Nanobody designs against a Lachnospiraceae AraC family transcriptional regulator

The target is an AraC family transcriptional regulator from Lachnospiraceae, possibly a single domain of it.

Target sequence: MIGWNEGVTNAISYIEENLDKELDIKDIADKAYVSAFYFQKIFHVLCEFTVGEYIRNRRLTLAAEKLASTDARVIDVALKYGYDAPDSFGRGF

Starting nanobody, numbered sequentially along the chain: QVQLQESGGGLVQAGGSLRLSCAASGSDVSKNIVTWYRQAPGKQREWVATMLKSGIIAYASSVEGRFTLSRDNAKNTVYLQMNSLKPEDTAVYYCNLLPKRGGYWGQGTQVTVSS

Modelled complex:
Amino acid sequence: MIGWNEGVTNAISYIEENLDKELDIKDIADKAYVSAFYFQKIFHVLCEFTVGEYIRNRRLTLAAEKLASTDARVIDVALKYGYDAPDSFGRGF
Amino acid sequence: QVQLQESGGGLVQAGGSLRLSCAASGSDVSKNIVTWYRQAPGKQREWVATMLKSGIIAYASSVEGRFTLSRDNAKNTVYLQMNSLKPEDTAVYYCNLLPKRGGYWGQGTQVTVSS
């Protein structure tokens, strides 16, 4: 049986290992065995970010590092980290 | 301004141990999400471990059970204890602080694991 601390660490690991892919709040919350609504509340208490803010900020930080450290084109990095099909969290670009 | 200095890297044989340090100035490590990444030559930066402000820690599956993340608030420093090192752990290791806005990276420390 997974305790809530273990559930949260599973969800964090899922987010961090999949930042270059589509992330759906329902799939993230499933790693913690809780509803999307409850996970958002827990995450905000623990991190002082919404899940969406965390993902966006992390993706931007990794994208900026990749652009600064390689010859990668902006469009290629954008496609990898955030400018794909309509977002899974209801945000437009 | 916020500055991060990684240290503790080096050359070690497989099975060995190293402890990396990330010393921060300009911001408290306890008030930030702290993350270690690593980057091997020709590869993208890979997530290693994250410590939340609460002290809850998540590890990448490739390092769980071998690496331990800890924090010393008095020294404003985060540590990554790396045990049972493997050649595939060879990389430059970076720490990152994620405050509410922006993110801060250190310059990295090289870890080389020989067989």

All structures and binding effects here are computed predictions, untested by experiment.

The first design changes binder isoleucine 33 to aspartate, isoleucine 56 to aspartate and leucine 98 to tyrosine. Ile33 (CDR1) packs against target Cys47, Phe49 and Tyr54, Ile56 (CDR2) against Leu46, and Leu98 (CDR3) against Phe49, Tyr54 and Asn57. Under this variant, interaction is predicted to be strongly disfavored. No reliable pose emerges, plausibly because charges now face a hydrophobic surface.

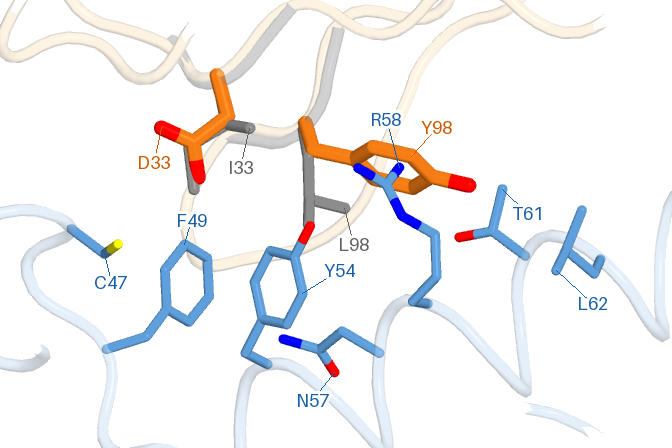
Leucine 98 to tyrosine and isoleucine 33 to aspartate, overlaid on the earlier pose near target Phe49 and Tyr54, with old side chains gray, new ones orange and target residues blue. Dashes in these pictures mark polar contacts in a single prediction; some don't hold up in repeat predictions, and the text doesn't count them.

The second design changes isoleucine 57 to arginine and asparagine 96 to lysine. Ile57 (CDR2) grazes target Thr9, while Asn96 (CDR3) hydrogen-bonds to target Arg58. The pair is likely very detrimental to binding relative to the running best. The model finds no convincing placement, and the lysine may be repelled by Arg58.

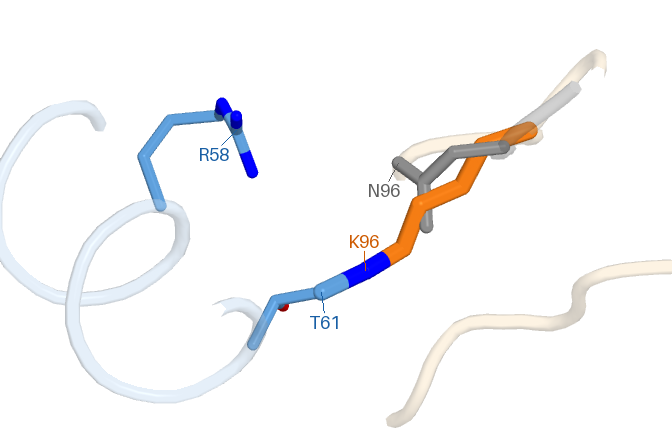
Asparagine 96 to lysine, near target Arg58 and Thr61.

Next, threonine 50 and leucine 98 both change to phenylalanine. Thr50 (CDR2) touches target Ile12 and hydrogen-bonds to Glu16, and Leu98 lies against target Phe49, Tyr54 and Asn57. For this binder, predicted association is heavily disfavored relative to the running best. The pose is uncertain, but the rings may be too bulky, and phenylalanine cannot replace the threonine's hydrogen bond.

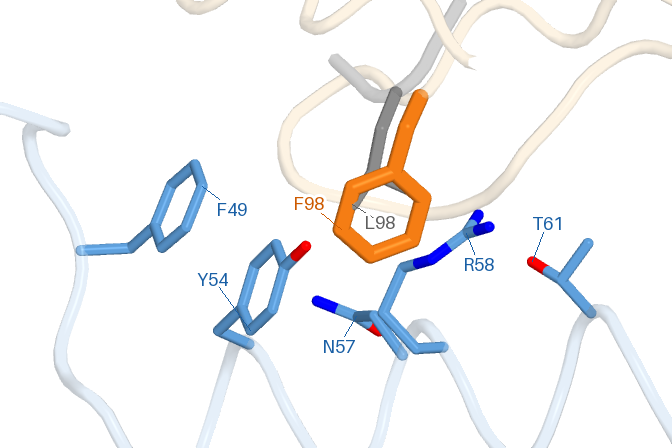
Leucine 98 to phenylalanine, near target Phe49, Tyr54 and Asn57.

The fourth design changes isoleucine 33 to leucine, serine 54 to tyrosine and tyrosine 59 to arginine. Ile33 meets target Cys47, Phe49 and Tyr54, while in CDR2 Ser54 brushes target Leu46 and Tyr59 brushes Ser13. After these changes, the modeled binder holds on about as tightly as the running best, which stays. Leu33 keeps the same partners, the new tyrosine packs on Leu46, and Arg59's backbone bonds to Ser13. Lost packing at binder Thr50 and Leu52 may offset the gains.

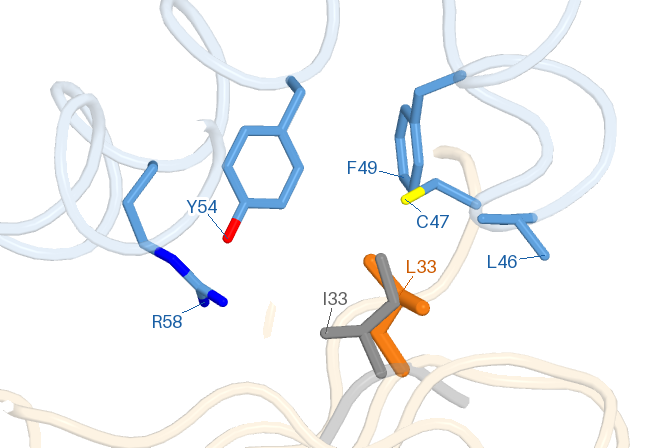
Isoleucine 33 to leucine, near target Cys47, Phe49 and Tyr54.

The fifth design changes leucine 52 to arginine and glycine 103 to alanine. Leu52 (CDR2) rests on target Ile12 and Cys47, and Gly103 (CDR3) only skims target Thr61. Assuming both changes, the complex is expected to be far less stable. No dependable pose results, and burying arginine among nonpolar residues is the likelier cause.

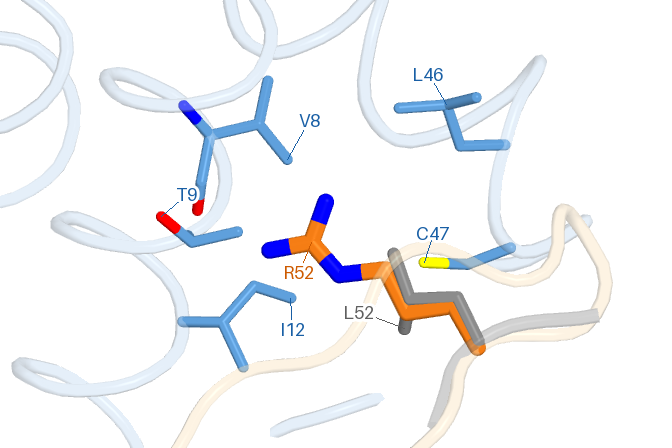
Leucine 52 to arginine, overlaid on the earlier pose near target Ile12 and Cys47.

The sixth design changes aspartate 28 to proline and lysine 53 to serine. Asp28 (CDR1) has no steady contact, while Lys53 (CDR2) forms a salt bridge with target Glu48. With these in place, predicted binding stays level, and neither is kept. Ser53 bonds to the backbone of target Leu46, apparently a fair trade for the salt bridge.

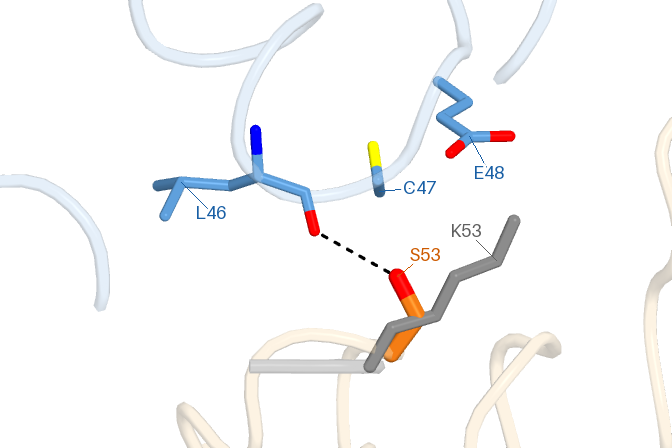
Lysine 53 to serine, near target Leu46, Cys47 and Glu48.

The seventh design changes threonine 50 to leucine, leucine 52 to histidine and tyrosine 59 to histidine. The old residues touch target Ile12 and Glu16, Ile12 and Cys47, and marginally Ser13, respectively. Under this variant, modeled interaction is disfavored. His52 bonds to the backbone of target Leu46 and Cys47, and His59's backbone to Ser13. However, His52 leaves Ile12 and Leu50 cannot hydrogen-bond to Glu16, so both sites probably get the wrong polarity.

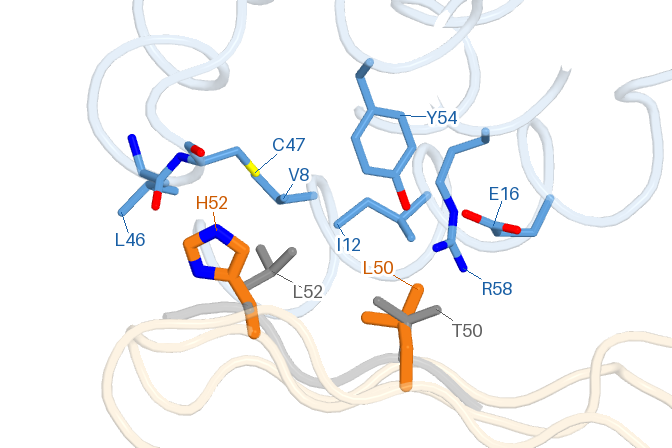
Threonine 50 to leucine and leucine 52 to histidine, near target Ile12, Glu16 and Cys47.

The eighth design changes isoleucine 33 to valine and leucine 52 to isoleucine. Both old residues touch target Cys47, with Ile33 also on Phe49 and Tyr54, and Leu52 on Ile12. The pair is likely beneficial for binding and becomes the running best. Val33 gives up Cys47, while Ile52 adds target Leu46. Binder Ser54 gains a backbone bond to Leu46 and binder Ile56 reaches target Val8, suggesting that CDR2 seats more snugly.

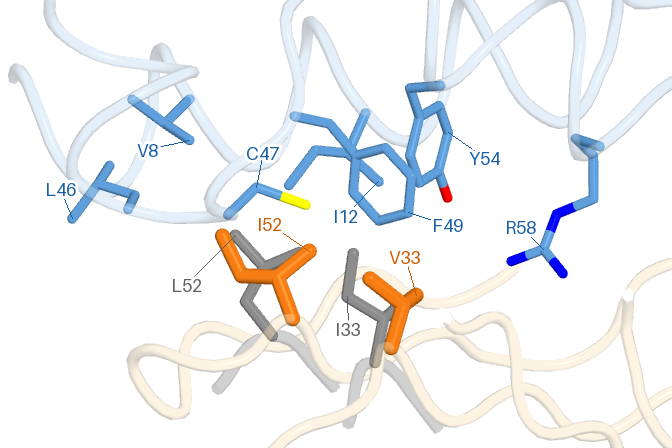
Isoleucine 33 to valine and leucine 52 to isoleucine, near target Ile12, Leu46, Cys47 and Phe49.

The ninth design changes lysine 53 to leucine and asparagine 96 to aspartate. Lys53 pairs with target Glu48, and Asn96 bonds to target Arg58. For this binder, computed association is disfavored relative to the running best. Leu53 packs on Cys47 and Glu48, but Asp96 forms no salt bridge with Arg58. Binder Thr35, Gln44 and Thr50 lose hydrogen bonds to target Arg58, Lys80 and Glu16, which may explain the decline.

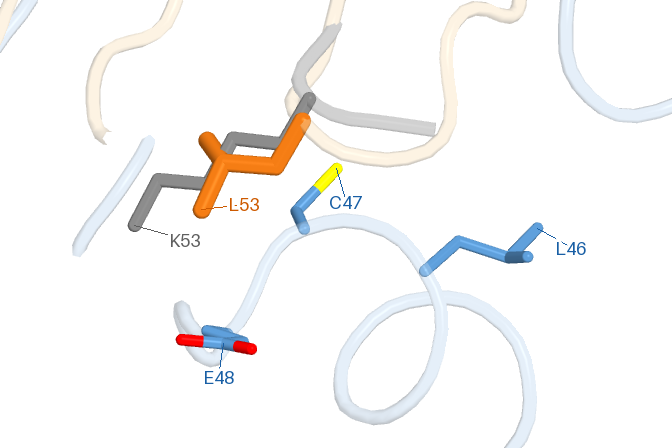
Lysine 53 to leucine, near target Cys47 and Glu48.

The tenth design changes lysine 53 to serine and glycine 103 to serine. Lys53 bridges to target Glu48, and Gly103 hardly reaches target Thr61. After these changes, the binder is predicted to hold on more tightly, making this the running best. Ser53 bonds to the backbone of target Leu46 and Cys47, and Ser103 bonds to and packs on Thr61. Small hydroxyls seem to suit both sites, though Ser53's earlier appearance in a neutral design leaves the credit uncertain.

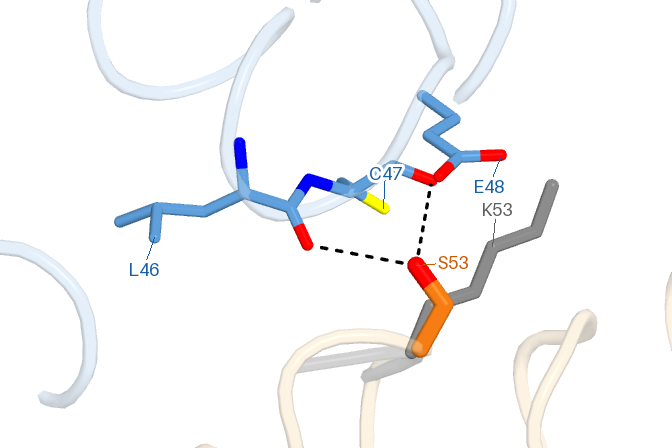
Lysine 53 to serine, beside target Leu46, Cys47 and Glu48.

The eleventh design changes threonine 50 to histidine, isoleucine 57 to alanine and proline 99 to tryptophan. Thr50 bonds to target Glu16, Ile57's backbone bonds to Thr9, and Pro99 (CDR3) grazes Phe49. Assuming these changes, the modeled complex is much less stable. His50 bonds to target Glu16 and Tyr54, but the Thr9 bond disappears and Trp99 adds little. Binder Ser53 and Ser54 each lose a bond to the target backbone, so the larger histidine may displace CDR2.

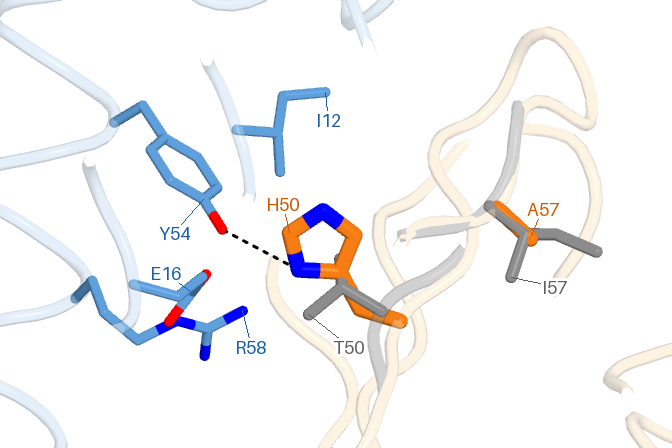
Threonine 50 to histidine and isoleucine 57 to alanine, with target Ile12, Glu16 and Tyr54.

The twelfth design changes aspartate 28 to serine, isoleucine 57 to valine and arginine 101 to alanine. Only Ile57 has a steady contact, through its backbone to target Thr9. With these in place, predicted binding is essentially unchanged, and the running best stands. Val57 loses that bond, which therefore seems dispensable, and the other two remain out of contact.

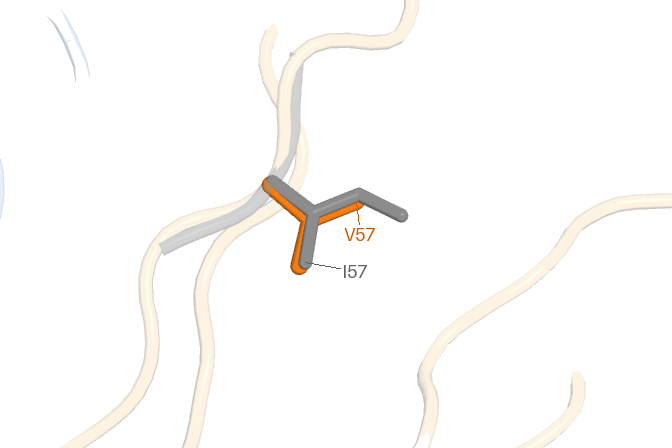
Isoleucine 57 to valine, with no target residue close enough to draw.

The thirteenth design changes threonine 35 to isoleucine and serine 54 to glycine. Thr35 (CDR1) bonds to and packs on target Arg58, and Ser54 grips target Leu46 through backbone and side chain. Under this variant, interaction is expected to be strongly disfavored. Ile35 retains only packing and Gly54 only the backbone bond, while the links to target Glu16 and Lys80 from binder Thr50 and Gln44 break. Either missing hydroxyl could be responsible.

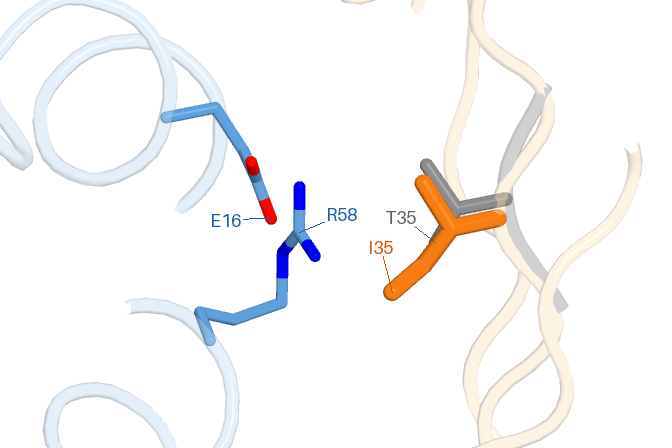
Threonine 35 to isoleucine, near target Glu16 and Arg58.

The fourteenth design changes isoleucine 52 to tyrosine and lysine 100 to asparagine. Ile52 sits among target Ile12, Leu46 and Cys47. Lys100 (CDR3) packs on target Phe49, bonds to the Glu48 backbone and forms a salt bridge with Glu53. The pair is likely very detrimental to binding. No trustworthy pose emerges, and crowding by the tyrosine or the lost charge could explain it.

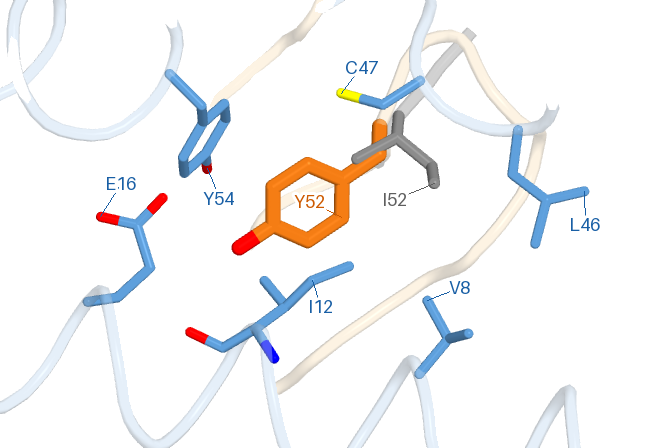
Isoleucine 52 to tyrosine, overlaid on the earlier pose near target Ile12, Leu46 and Cys47.

The fifteenth design changes valine 34 to methionine in CDR1, and proline 99 to serine and arginine 101 to alanine in CDR3. Only Pro99 touches the target, lightly, at Phe49. For this binder, predicted association is favored, and it becomes the running best. The new residues add no contacts, although binder Tyr59 gains a backbone bond to target Ser13. The contacts do little to explain the improvement.

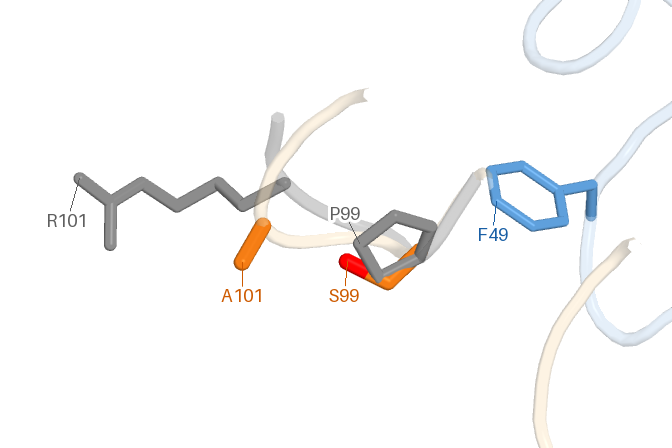
Proline 99 to serine and arginine 101 to alanine, with target Phe49.

The sixteenth design changes asparagine 96 to serine and serine 103 to aspartate. Asn96 now only brushes target Arg58 and Thr61, while Ser103 bonds to Thr61. After these changes, the modeled binder holds on far more loosely than the running best. Asp103 keeps Thr61 and adds a salt bridge to Arg58, and Ser96 barely reaches Arg58. Binder Thr35, Tyr37 and Thr50 all lose contacts, suggesting a disturbed polar network.

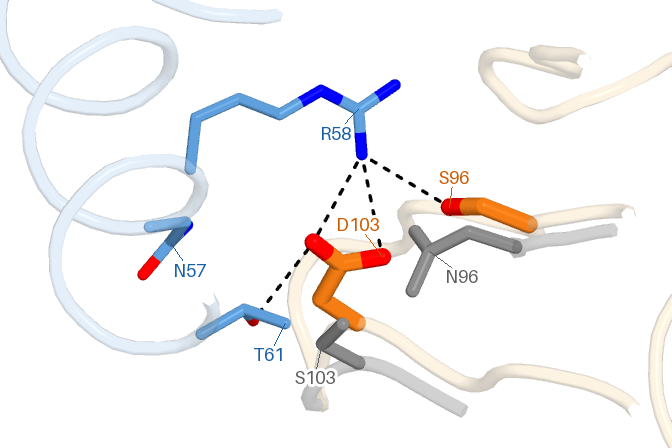
Serine 103 to aspartate and asparagine 96 to serine, near target Arg58 and Thr61.

The seventeenth design changes isoleucine 52 to phenylalanine and asparagine 96 to glutamate. Ile52 contacts target Ile12, Leu46 and Cys47, and Asn96 lies loosely by Arg58 and Thr61. Assuming both changes, the complex is predicted to be much less stable. Phe52 trades Leu46 for target Phe43 and Tyr54, and Glu96 pairs with Arg58. Binder Val33 loses Tyr54 and Thr50 loses Glu16, so the larger side chains probably dislodge their neighbors.

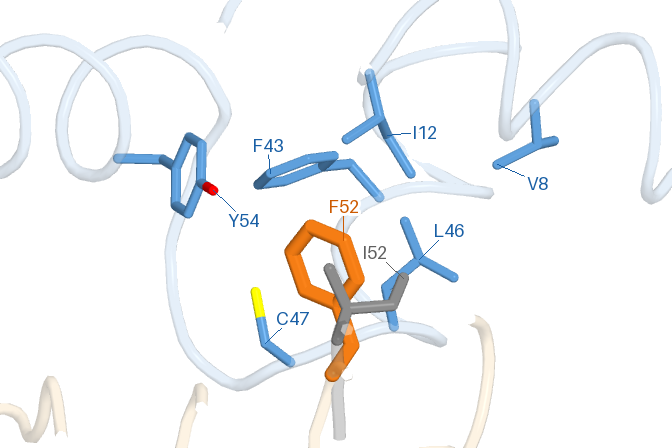
Isoleucine 52 to phenylalanine, near target Ile12, Phe43, Cys47 and Tyr54.

The eighteenth design changes asparagine 96 to alanine and leucine 98 to isoleucine. Asn96 skims target Arg58 and Thr61, and Leu98 packs on Phe49 and Asn57. With these in place, predicted binding falls sharply. Ala96 barely meets Thr61, while Ile98 extends onto Arg58 and Thr61. Binder Thr35 loses Arg58 and Val33 loses Phe49, apparently outweighing that added packing.

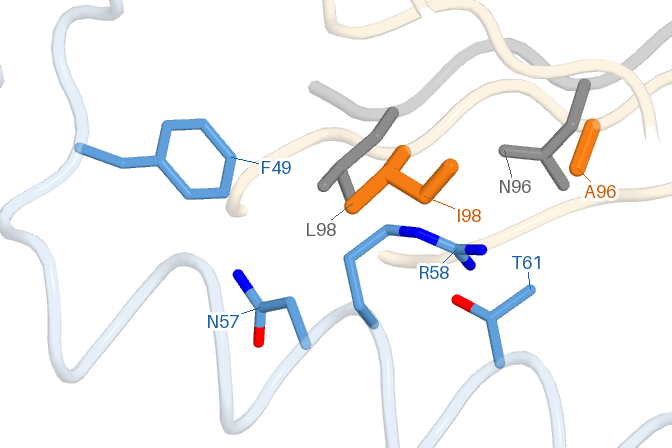
Leucine 98 to isoleucine and asparagine 96 to alanine, near target Phe49, Asn57 and Arg58.

The fifteenth design is the best overall, with a confidently modeled interface and far better predicted binding than the start. It carries Val33, Met34, Ile52, Ser53, Ser99, Ala101 and Ser103.

Final sequence: QVQLQESGGGLVQAGGSLRLSCAASGSDVSKNVMTWYRQAPGKQREWVATMISSGIIAYASSVEGRFTLSRDNAKNTVYLQMNSLKPEDTAVYYCNLLSKAGSYWGQGTQVTVSS

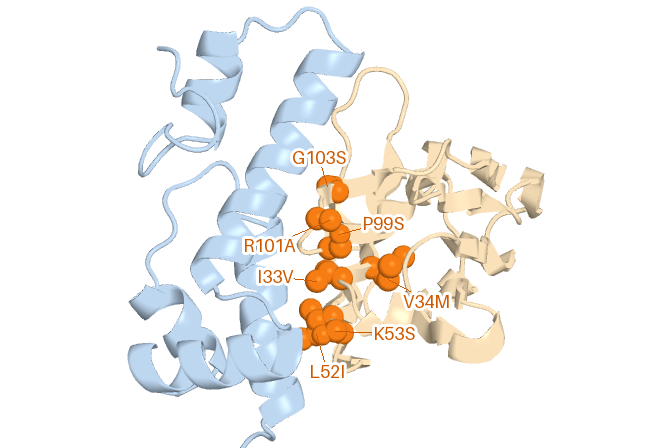
The final complex, with the target pale blue, the binder pale orange and changed side chains as orange spheres.

The predictions favor modest aliphatic side chains at binder positions 33, 52, 56 and 98, covering target Ile12, Leu46, Cys47, Phe49 and Tyr54. They favor small hydroxyl residues at binder positions 35, 50, 53, 54 and 103, bonding to target Arg58, Glu16, the Leu46 and Cys47 backbone, and Thr61. The best model also retains binder Lys100 against target Glu53 and the framework contacts of Tyr37, Gln44, Arg45, Trp47 and Trp105, which no design changes. Binder Asn96 is worth keeping despite its slight contact, since every design replacing it fares worse. Changes always come in groups, so individual blame is inferred, but the models argue against rings at 50, 52 or 98, charges on the hydrophobic patch, and salt bridges to target Arg58 gained at the expense of neighboring contacts.